Substitutions in a nanobody against Ornithobacterium rhinotracheale NlpE

The target was the putative copper resistance lipoprotein NlpE, or possibly one domain of it: MKKIILSMAVASLALSACQKKDQKVDETQVTESVATPAVKDYAGEYEGVEPCADCEGMKITLTLNPDNTFVQETEYLGKEINNEFTDKGTYTWNSDGTIVTLTPENAPDQISHFKVEEGKLIQLNADQKVIEGDLADKYILNKK

The starting binder was a 112-residue nanobody (VHH): EVQLVESGGGLVQAGGSLRLSCVASGIKIGYFGMAWYRQPPGNERDWVATIQRFYRSYADSVKGRFTVSRDNAKNTLYLQMNSLEPEDTATYYCWDEANQIWGQGTLVTVSS

Backbone model:
């Protein structure tokens, strides 16, 4: 029981039942735990403005959906033409439910990481560590 | 500790080419924006080029001659400089937007 990572509600293991005919006899039959978000009210829309060397800032609007999909809109402020971009894709949780990793469907090699806290997302670097320095607070997206 | 180290500068005749490298250590590059700046002798540091997720951008004075790129597996940012002019003489610095850090610089001298 304690090793079951909670997506939820502790299911006692009253099994699924004999209602299924045969199963899949998948080699990995043991249902393993699903990571449970540490912040329950994580889903929704988040917004912030990140630093930009060649523009006035990057306005990020990031939506996390409960079905593990995301939409990210990026607007490069101060540029007049071709300054808005949209990503879509899926995200996954780390084992303790505190970090999401976003994989864009059209650029799956450009993953990103966010630490999920109450009412905000903290964008992490590629090593999944907090971005440090005088502008560290510019990498926080606040829930709308 | 986090460091950016530029290399590849030197003396070159006008019309020539150089390729600058910026090797990052203590951080991994790839997702966030990075940039090249240059500081001509006796002047302020000027923006040269930026590489972002969705695009690359260049100062008007270098468009068509300079190309920014990066190799995330080697943790390295590059600046390919072609058709160099004496006005390109400067110390070149790389910049990491996410960590707000500068490299130490590499000197490029373009002789006429």
């Amino acid at each position: 029981m304690k090793k079951i990572i909670l997506s939820m509600a502790v299911a006692s293991l009253a099994l699924s039942a004999c209602q299924k005919k045969d199963q899949k006899v998948d080699e990995t039959q043991v249902t393993e735990s699903v990571a449970t978000p540490a912040v329950k009210d994580y889903a929704g829309e988040y917004e912030g403005v990140e630093p930009c060397a060649d523009c006035e800032g990057m306005k990020i609007t990031l939506t996390l959906n409960p079905d593990n999909t995301f939409v990210q809109e990026t607007e490069y402020l101060g540029k007049e033409i071709n300054n808005e971009f949209t990503d879509k894709g899926t995200y996954t949780w780390n084992s303790d439910g505190t970090i999401v990793t976003l994989t864009p469907e059209n650029a799956p090699d450009q993953i990103s990481h966010f630490k999920v806290e109450e009412g905000k997302l903290i964008q992490l670097n590629a090593d999944q560590k907090v971005i440090e320095g005088d502008l560290a607070d510019k990498y926080i997206l606040n829930k709308k | 500790e986090v460091q950016l180290v530029e290399s590849g500068g030197g003396l070159v005749q006008a019309g020539g080419s150089l390729r600058l490298s910026c090797v990052a250590s203590g951080i991994k590059i790839g997702y966030f924006g990075m940039a090249w700046y240059r500081q001509p002798p006796g002047n302020e540091r000027d923006w040269v080029a930026t590489i972002q997720r969705f695009y690359r951008s260049y100062a008007d004075s270098v468009k068509g001659r300079f190309t920014v790129s990066r190799d995330n597996a080697k943790n390295t940012l590059y600046l390919q400089m072609n058709s160099l002019e004496p006005e390109d003489t400067a110390t070149y610095y790389c910049w990491d937007e996410a960590n707000q850090i500068w490299g130490q610089g590499t000197l490029v001298t373009v002789s006429s």

Numbering runs sequentially along each chain, with no antibody scheme. Every structure and outcome here was computed, and none comes from a binding experiment.

The site combined strands and loops. The binder's CDR1 lay against target Q110 to S112 and Q123 to D127, with binder F32 also reaching target I131 and Y139. CDR2 faced the target's aromatic Y76 and F85 and acidic D54 and D87. CDR3 met the target loop around C52 and A53, along with L135 and Y139. Each design was made from, and compared with, the best one so far, called the template.

1. The substitution E97I, in CDR3, replaced a glutamate that touched target C52 and A53, made backbone-mediated hydrogen bonds with A53 and Y139, and sat near D54. The design ranked better and became the template. The isoleucine gave up those bonds and rested against target P51 and A53. Removing a negative charge beside an aspartate probably helped, as did offering a nonpolar side chain to a proline and an alanine.

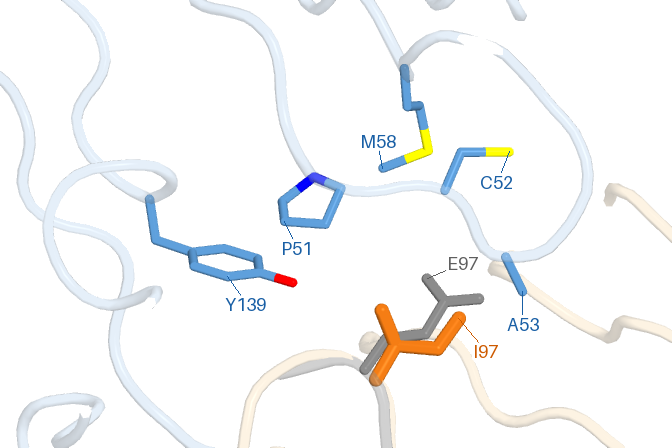
E97I near target P51, C52, A53 and Y139, with the old side chain gray, the new one orange and target residues blue. Each close-up shows one of several predicted models, with close polar atoms joined by dashes; only those that persist from model to model count as bonds in the text.

2. I29M/A98V changed a CDR1 isoleucine that grazed target A126 and a CDR3 alanine that lay against target I131 and Y139. The pair ranked worse and was dropped. Binder M29 found no stable partner, while V98 kept the alanine's neighbors. A branched side chain may have crowded that spot, but the two substitutions could not be judged separately.

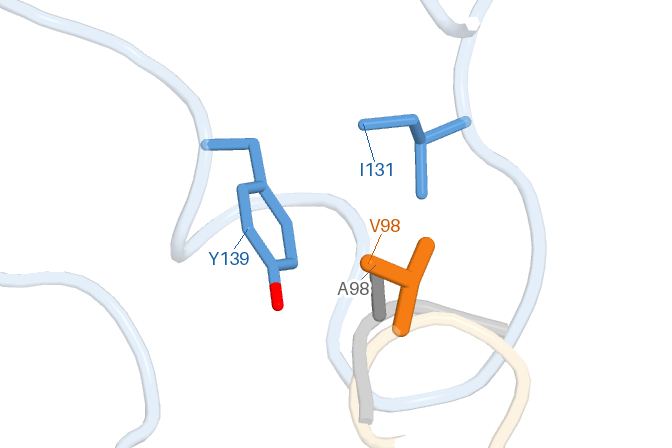
A98V beside target I131 and Y139.

3. F54R/Y55A replaced two CDR2 aromatics. Binder F54 had touched target D87, A107 and Q110, while Y55 had hydrogen-bonded to target D54 and leaned on Y76 and F85. The ranking hardly moved, so the template stayed. Binder R54 formed a salt bridge with target D87, A55 still reached target Y76 and F85, and binder R53 gained bonds to target E50 and Q123. These polar gains may have balanced the lost aromatic surface.

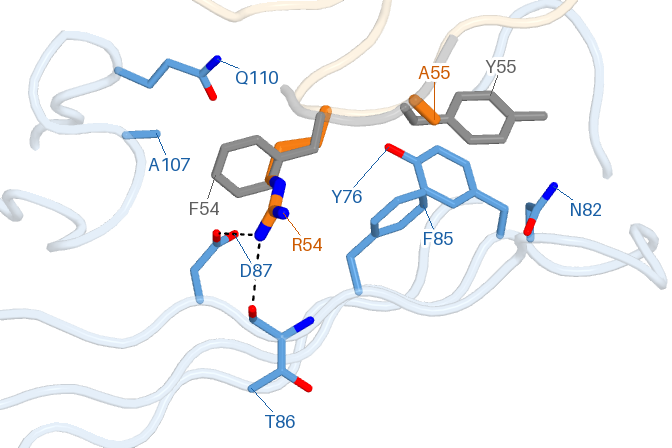
F54R/Y55A with target Y76, F85, D87, A107 and Q110.

4. A35V enlarged a CDR1 alanine that only brushed target A53. This design ranked worse, and the alanine was kept. The valine did settle against target A53, but binder F54 lost its contact with target D87, and binder A98 lost target I131. The added bulk may have nudged the binder away from other parts of the site.

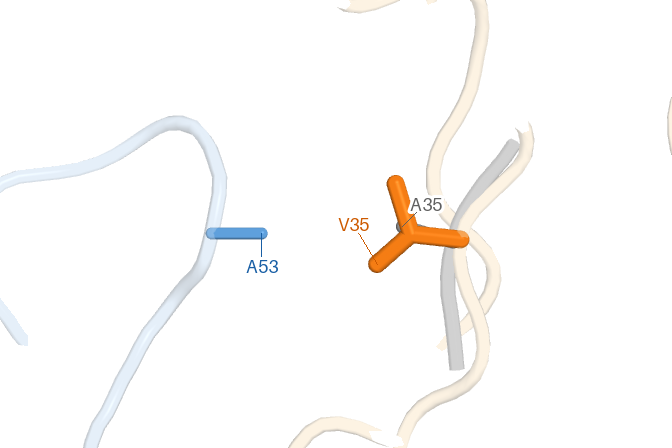
A35V next to target A53.

5. I97R exchanged the CDR3 isoleucine lying against target P51 and A53 for arginine. It ranked far worse and was discarded. No reliable binding arrangement was predicted, leaving no new contacts to read. Since isoleucine outranked both glutamate and arginine, this position probably suited a compact nonpolar group more than either charge, despite the nearby target D54.

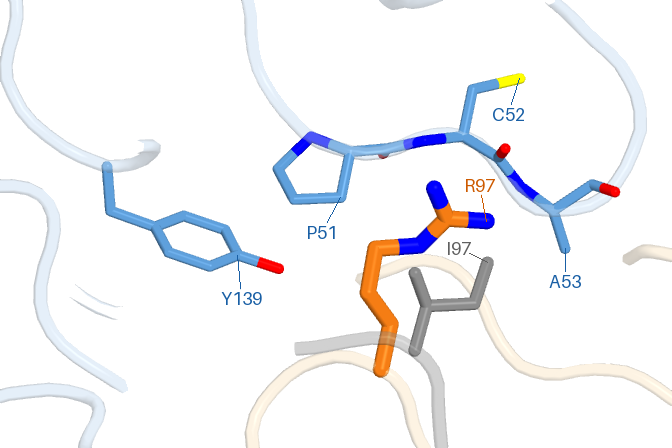
I97R with target P51, C52, A53 and Y139.

6. A98L lengthened the CDR3 alanine that touched target I131 and Y139. The result ranked worse, leaving the template as it was. Leucine met the same two residues and binder W95 picked up target A53, but binder F32 lost target L124. In this template, the larger side chain seemed to disturb nearby packing without finding new partners of its own.

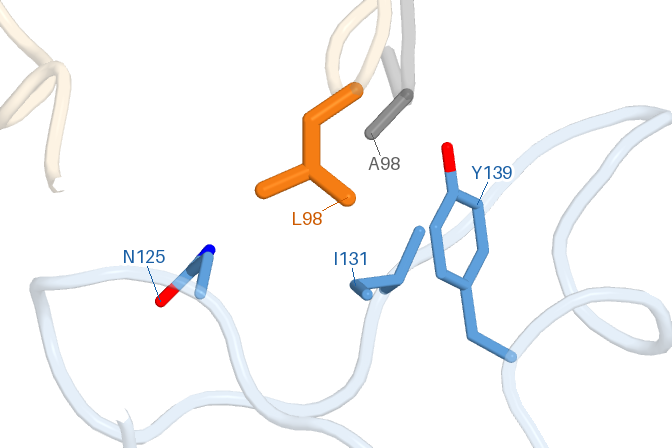
A98L among target N125, I131 and Y139.

7. Y55N/Q100W altered the CDR2 tyrosine that contacted target D54, Y76 and F85, and the CDR3 glutamine that rested on target L135. The design ranked far worse and was set aside. The binder could not be placed with confidence, so contacts offered no explanation. Either substitution could have been responsible, although the tyrosine had been dispensable in F54R/Y55A.

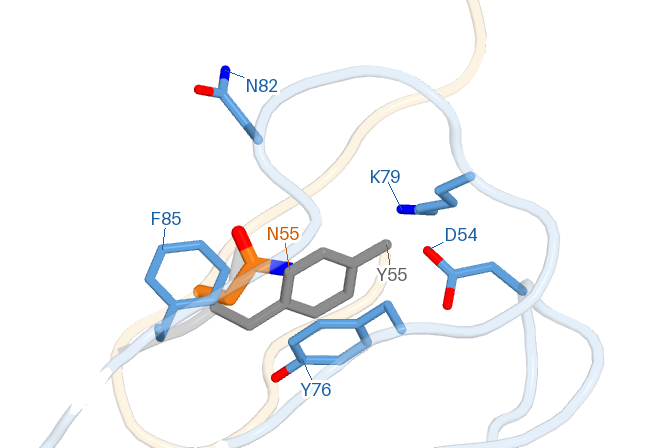
Y55N with target D54, Y76, K79 and F85.

8. R53K kept the positive charge of a CDR2 residue that formed a salt bridge with target D87. It ranked about level with the template and was not adopted. The lysine lost the bridge and only skimmed target Q72, Q110 and Q123. That bridge therefore seemed to contribute little, as often happens when pairing two charges barely repays the cost of stripping away their water.

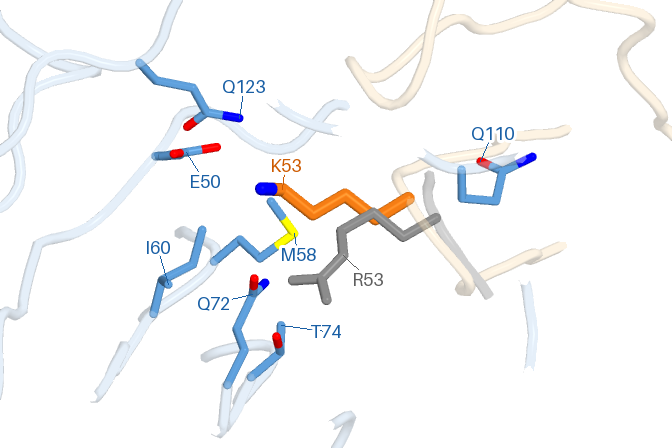
R53K near target E50, Q72, Q110 and Q123.

9. Y31T shortened a CDR1 side chain that leaned on target S112. This substitution ranked better and joined E97I in the template. The threonine sat against target Q110 instead. A small polar residue may have fitted this polar patch more easily than a bulky ring, though the contact change alone did not explain the gain.

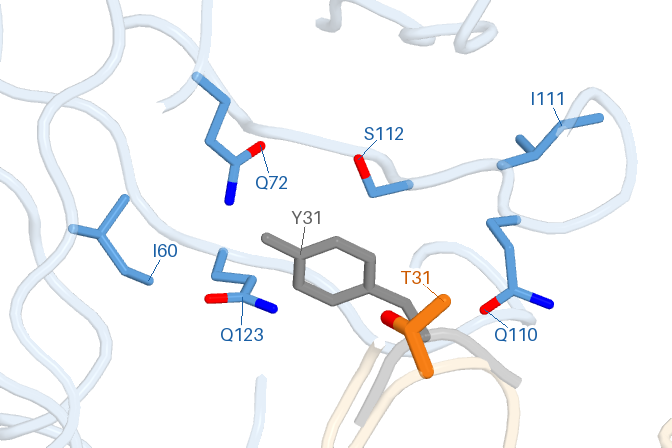
Y31T beside target Q110, I111 and S112.

10. F54Y added a hydroxyl to the CDR2 ring that touched target F85, D87, A107 and Q110. The ranking was essentially unchanged, and the template kept phenylalanine. Tyrosine preserved those contacts and added a hydrogen bond to target D87. That bond probably just replaced ones that both groups could make with water.

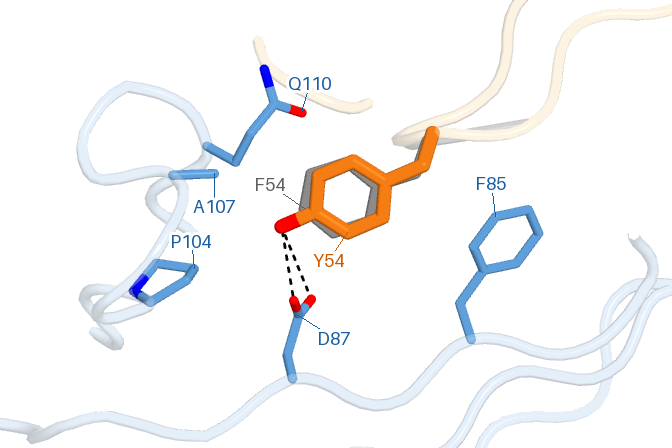
F54Y with target F85, D87, A107 and Q110.

11. I27G/G30K changed two CDR1 residues, an isoleucine resting on target N125 and a glycine in marginal contact with target A126. Together they ranked far worse, and neither was kept. The new residues made no lasting contact, and binder T31 lost target Q110. Glycine permits backbone shapes that other residues resist, so adding one and removing another may have reshaped the loop. Losing the isoleucine's packing could also have mattered.

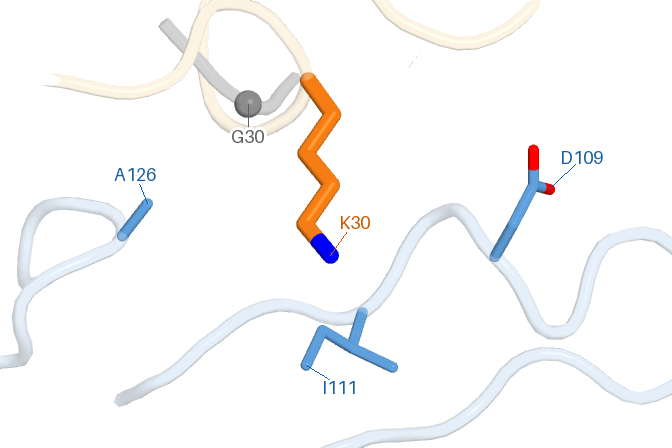
G30K near target D109, I111 and A126.

12. Y55H/A98L replaced the CDR2 tyrosine that bonded to target D54 and touched Y76, K79 and F85, plus the CDR3 alanine beside target I131 and Y139. The design ranked about the same, so the template stood. Binder H55 hydrogen-bonded to target Y76 and D87 while staying against Y76 and F85. Binder L98 kept the alanine's partners, and F32 again lost target L124. Because A98L alone had ranked worse, the histidine may have offset a cost, though that comparison involved an earlier template.

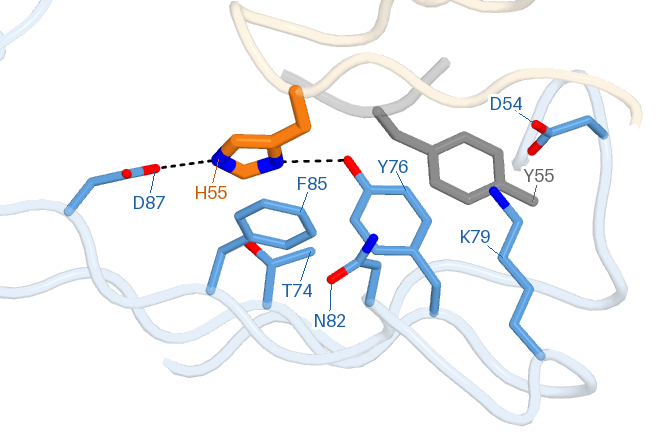
Y55H among target D54, Y76, K79, F85 and D87.

13. F54W/Y55H exchanged neighboring CDR2 rings. The phenylalanine had touched target F85, D87, A107 and Q110, and the tyrosine had contacted target D54, Y76, K79 and F85. The pair ranked better, and both entered the template. Binder W54 spread across target F70, Q72, D87, P104 and Q110, hydrogen-bonding to the Q110 backbone. Binder H55 lay against target T74, Y76, F85 and D87, bonding to Y76 and D87. Elsewhere, binder R53 switched its salt bridge from target D87 to E50, and binder T31 and Y37 gained hydrogen bonds to target S112 and the A53 backbone, respectively. Rings that both pack and donate hydrogen bonds plausibly suited this mixed aromatic and polar surface, but neither substitution was tested alone.

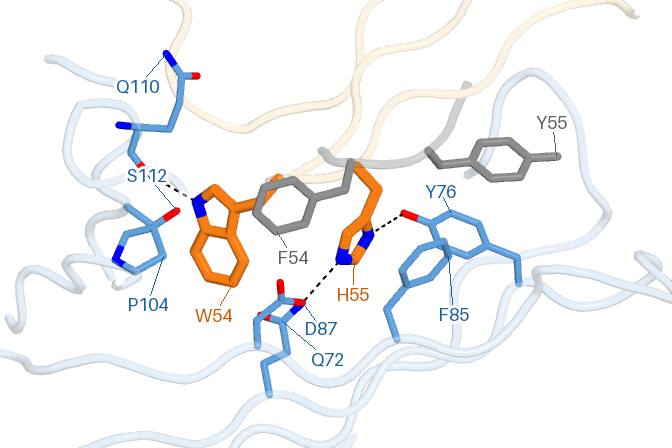
F54W/Y55H with target Q72, Y76, F85, D87, P104 and Q110.

14. T50H put a ring in place of a CDR2 threonine that lightly touched target A53 and D54. It ranked worse and was not carried forward. The histidine pressed against target C52 and A53, and binder Q52 gained a bond to target E50. However, binder R53 lost target M58, and binder H55 lost its bond to target Y76. Making room for the ring probably unsettled the rest of CDR2.

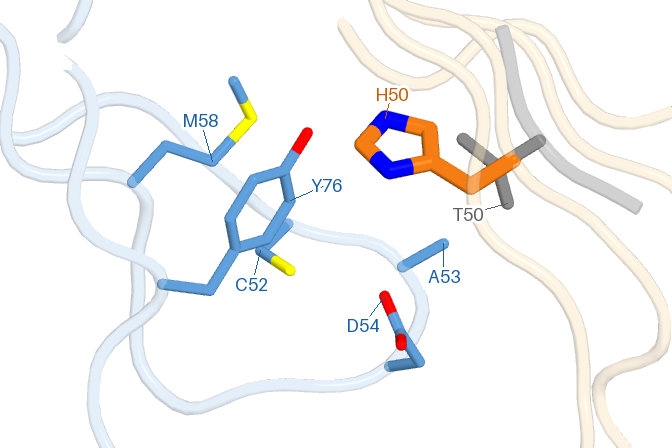
T50H beside target C52, A53, D54, M58 and Y76.

15. R53G/A98L removed the CDR2 arginine that bridged to target E50, touched M58 and bonded to Q72 and Q123, and it enlarged the CDR3 alanine on target Y139. The ranking showed no real change, and the template was retained. Glycine made no persistent contact, while leucine reached target I131 and Y139. Binder K28 gained a salt bridge with target D127, and binder T50 and Q52 gained contacts with target D54 and C52. Either such gains compensated, or the arginine mattered less than its contacts suggested.

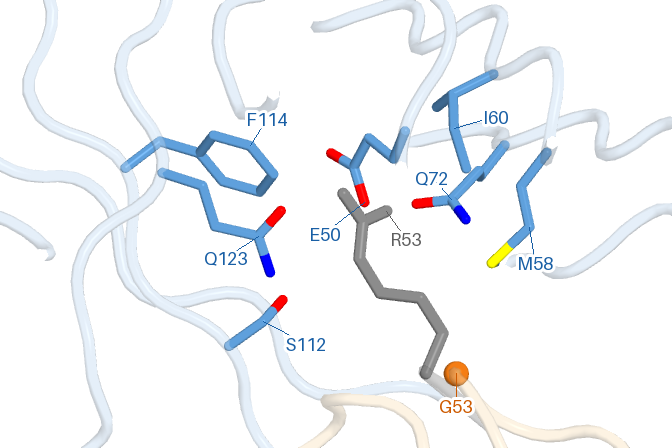
R53G with target E50, M58, Q72 and Q123.

The best design overall was design 13, carrying Y31T/F54W/Y55H/E97I: EVQLVESGGGLVQAGGSLRLSCVASGIKIGTFGMAWYRQPPGNERDWVATIQRWHRSYADSVKGRFTVSRDNAKNTLYLQMNSLEPEDTATYYCWDIANQIWGQGTLVTVSS

It ranked far better than the starting nanobody, and its interface was predicted with confidence.

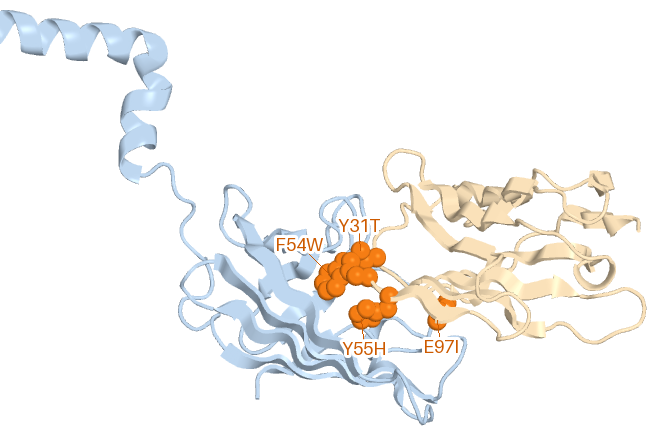
The whole final complex, with the target pale blue, the binder pale orange and side chains that differ from the start as orange spheres.

For this target, the predictions favored a nonpolar isoleucine at binder position 97, against target P51 and A53, and a small polar threonine at 31, beside target Q110 and S112. At 54 and 55 they favored tryptophan and histidine together, packing across the target's strands and hydrogen-bonding to its Y76, D87 and Q110. Binder F32 covered target Q123 to N125, I131 and Y139, with support from binder K28 on target A126 and D127, binder W47 and S57 on target D54, and binder Q100 on target L135. None of these was varied alone. Binder R53 looked well connected but appeared replaceable.

The predictions argued against a charge at binder position 97 and against added bulk at 35 and 50, next to target A53. Larger residues at 98 never appeared in an improved design, and the pairs I27G/G30K and Y55N/Q100W were strongly disfavored. An extra hydrogen bond or salt bridge was not enough by itself to improve predicted binding, and a new contact was best judged alongside what the rest of the interface lost.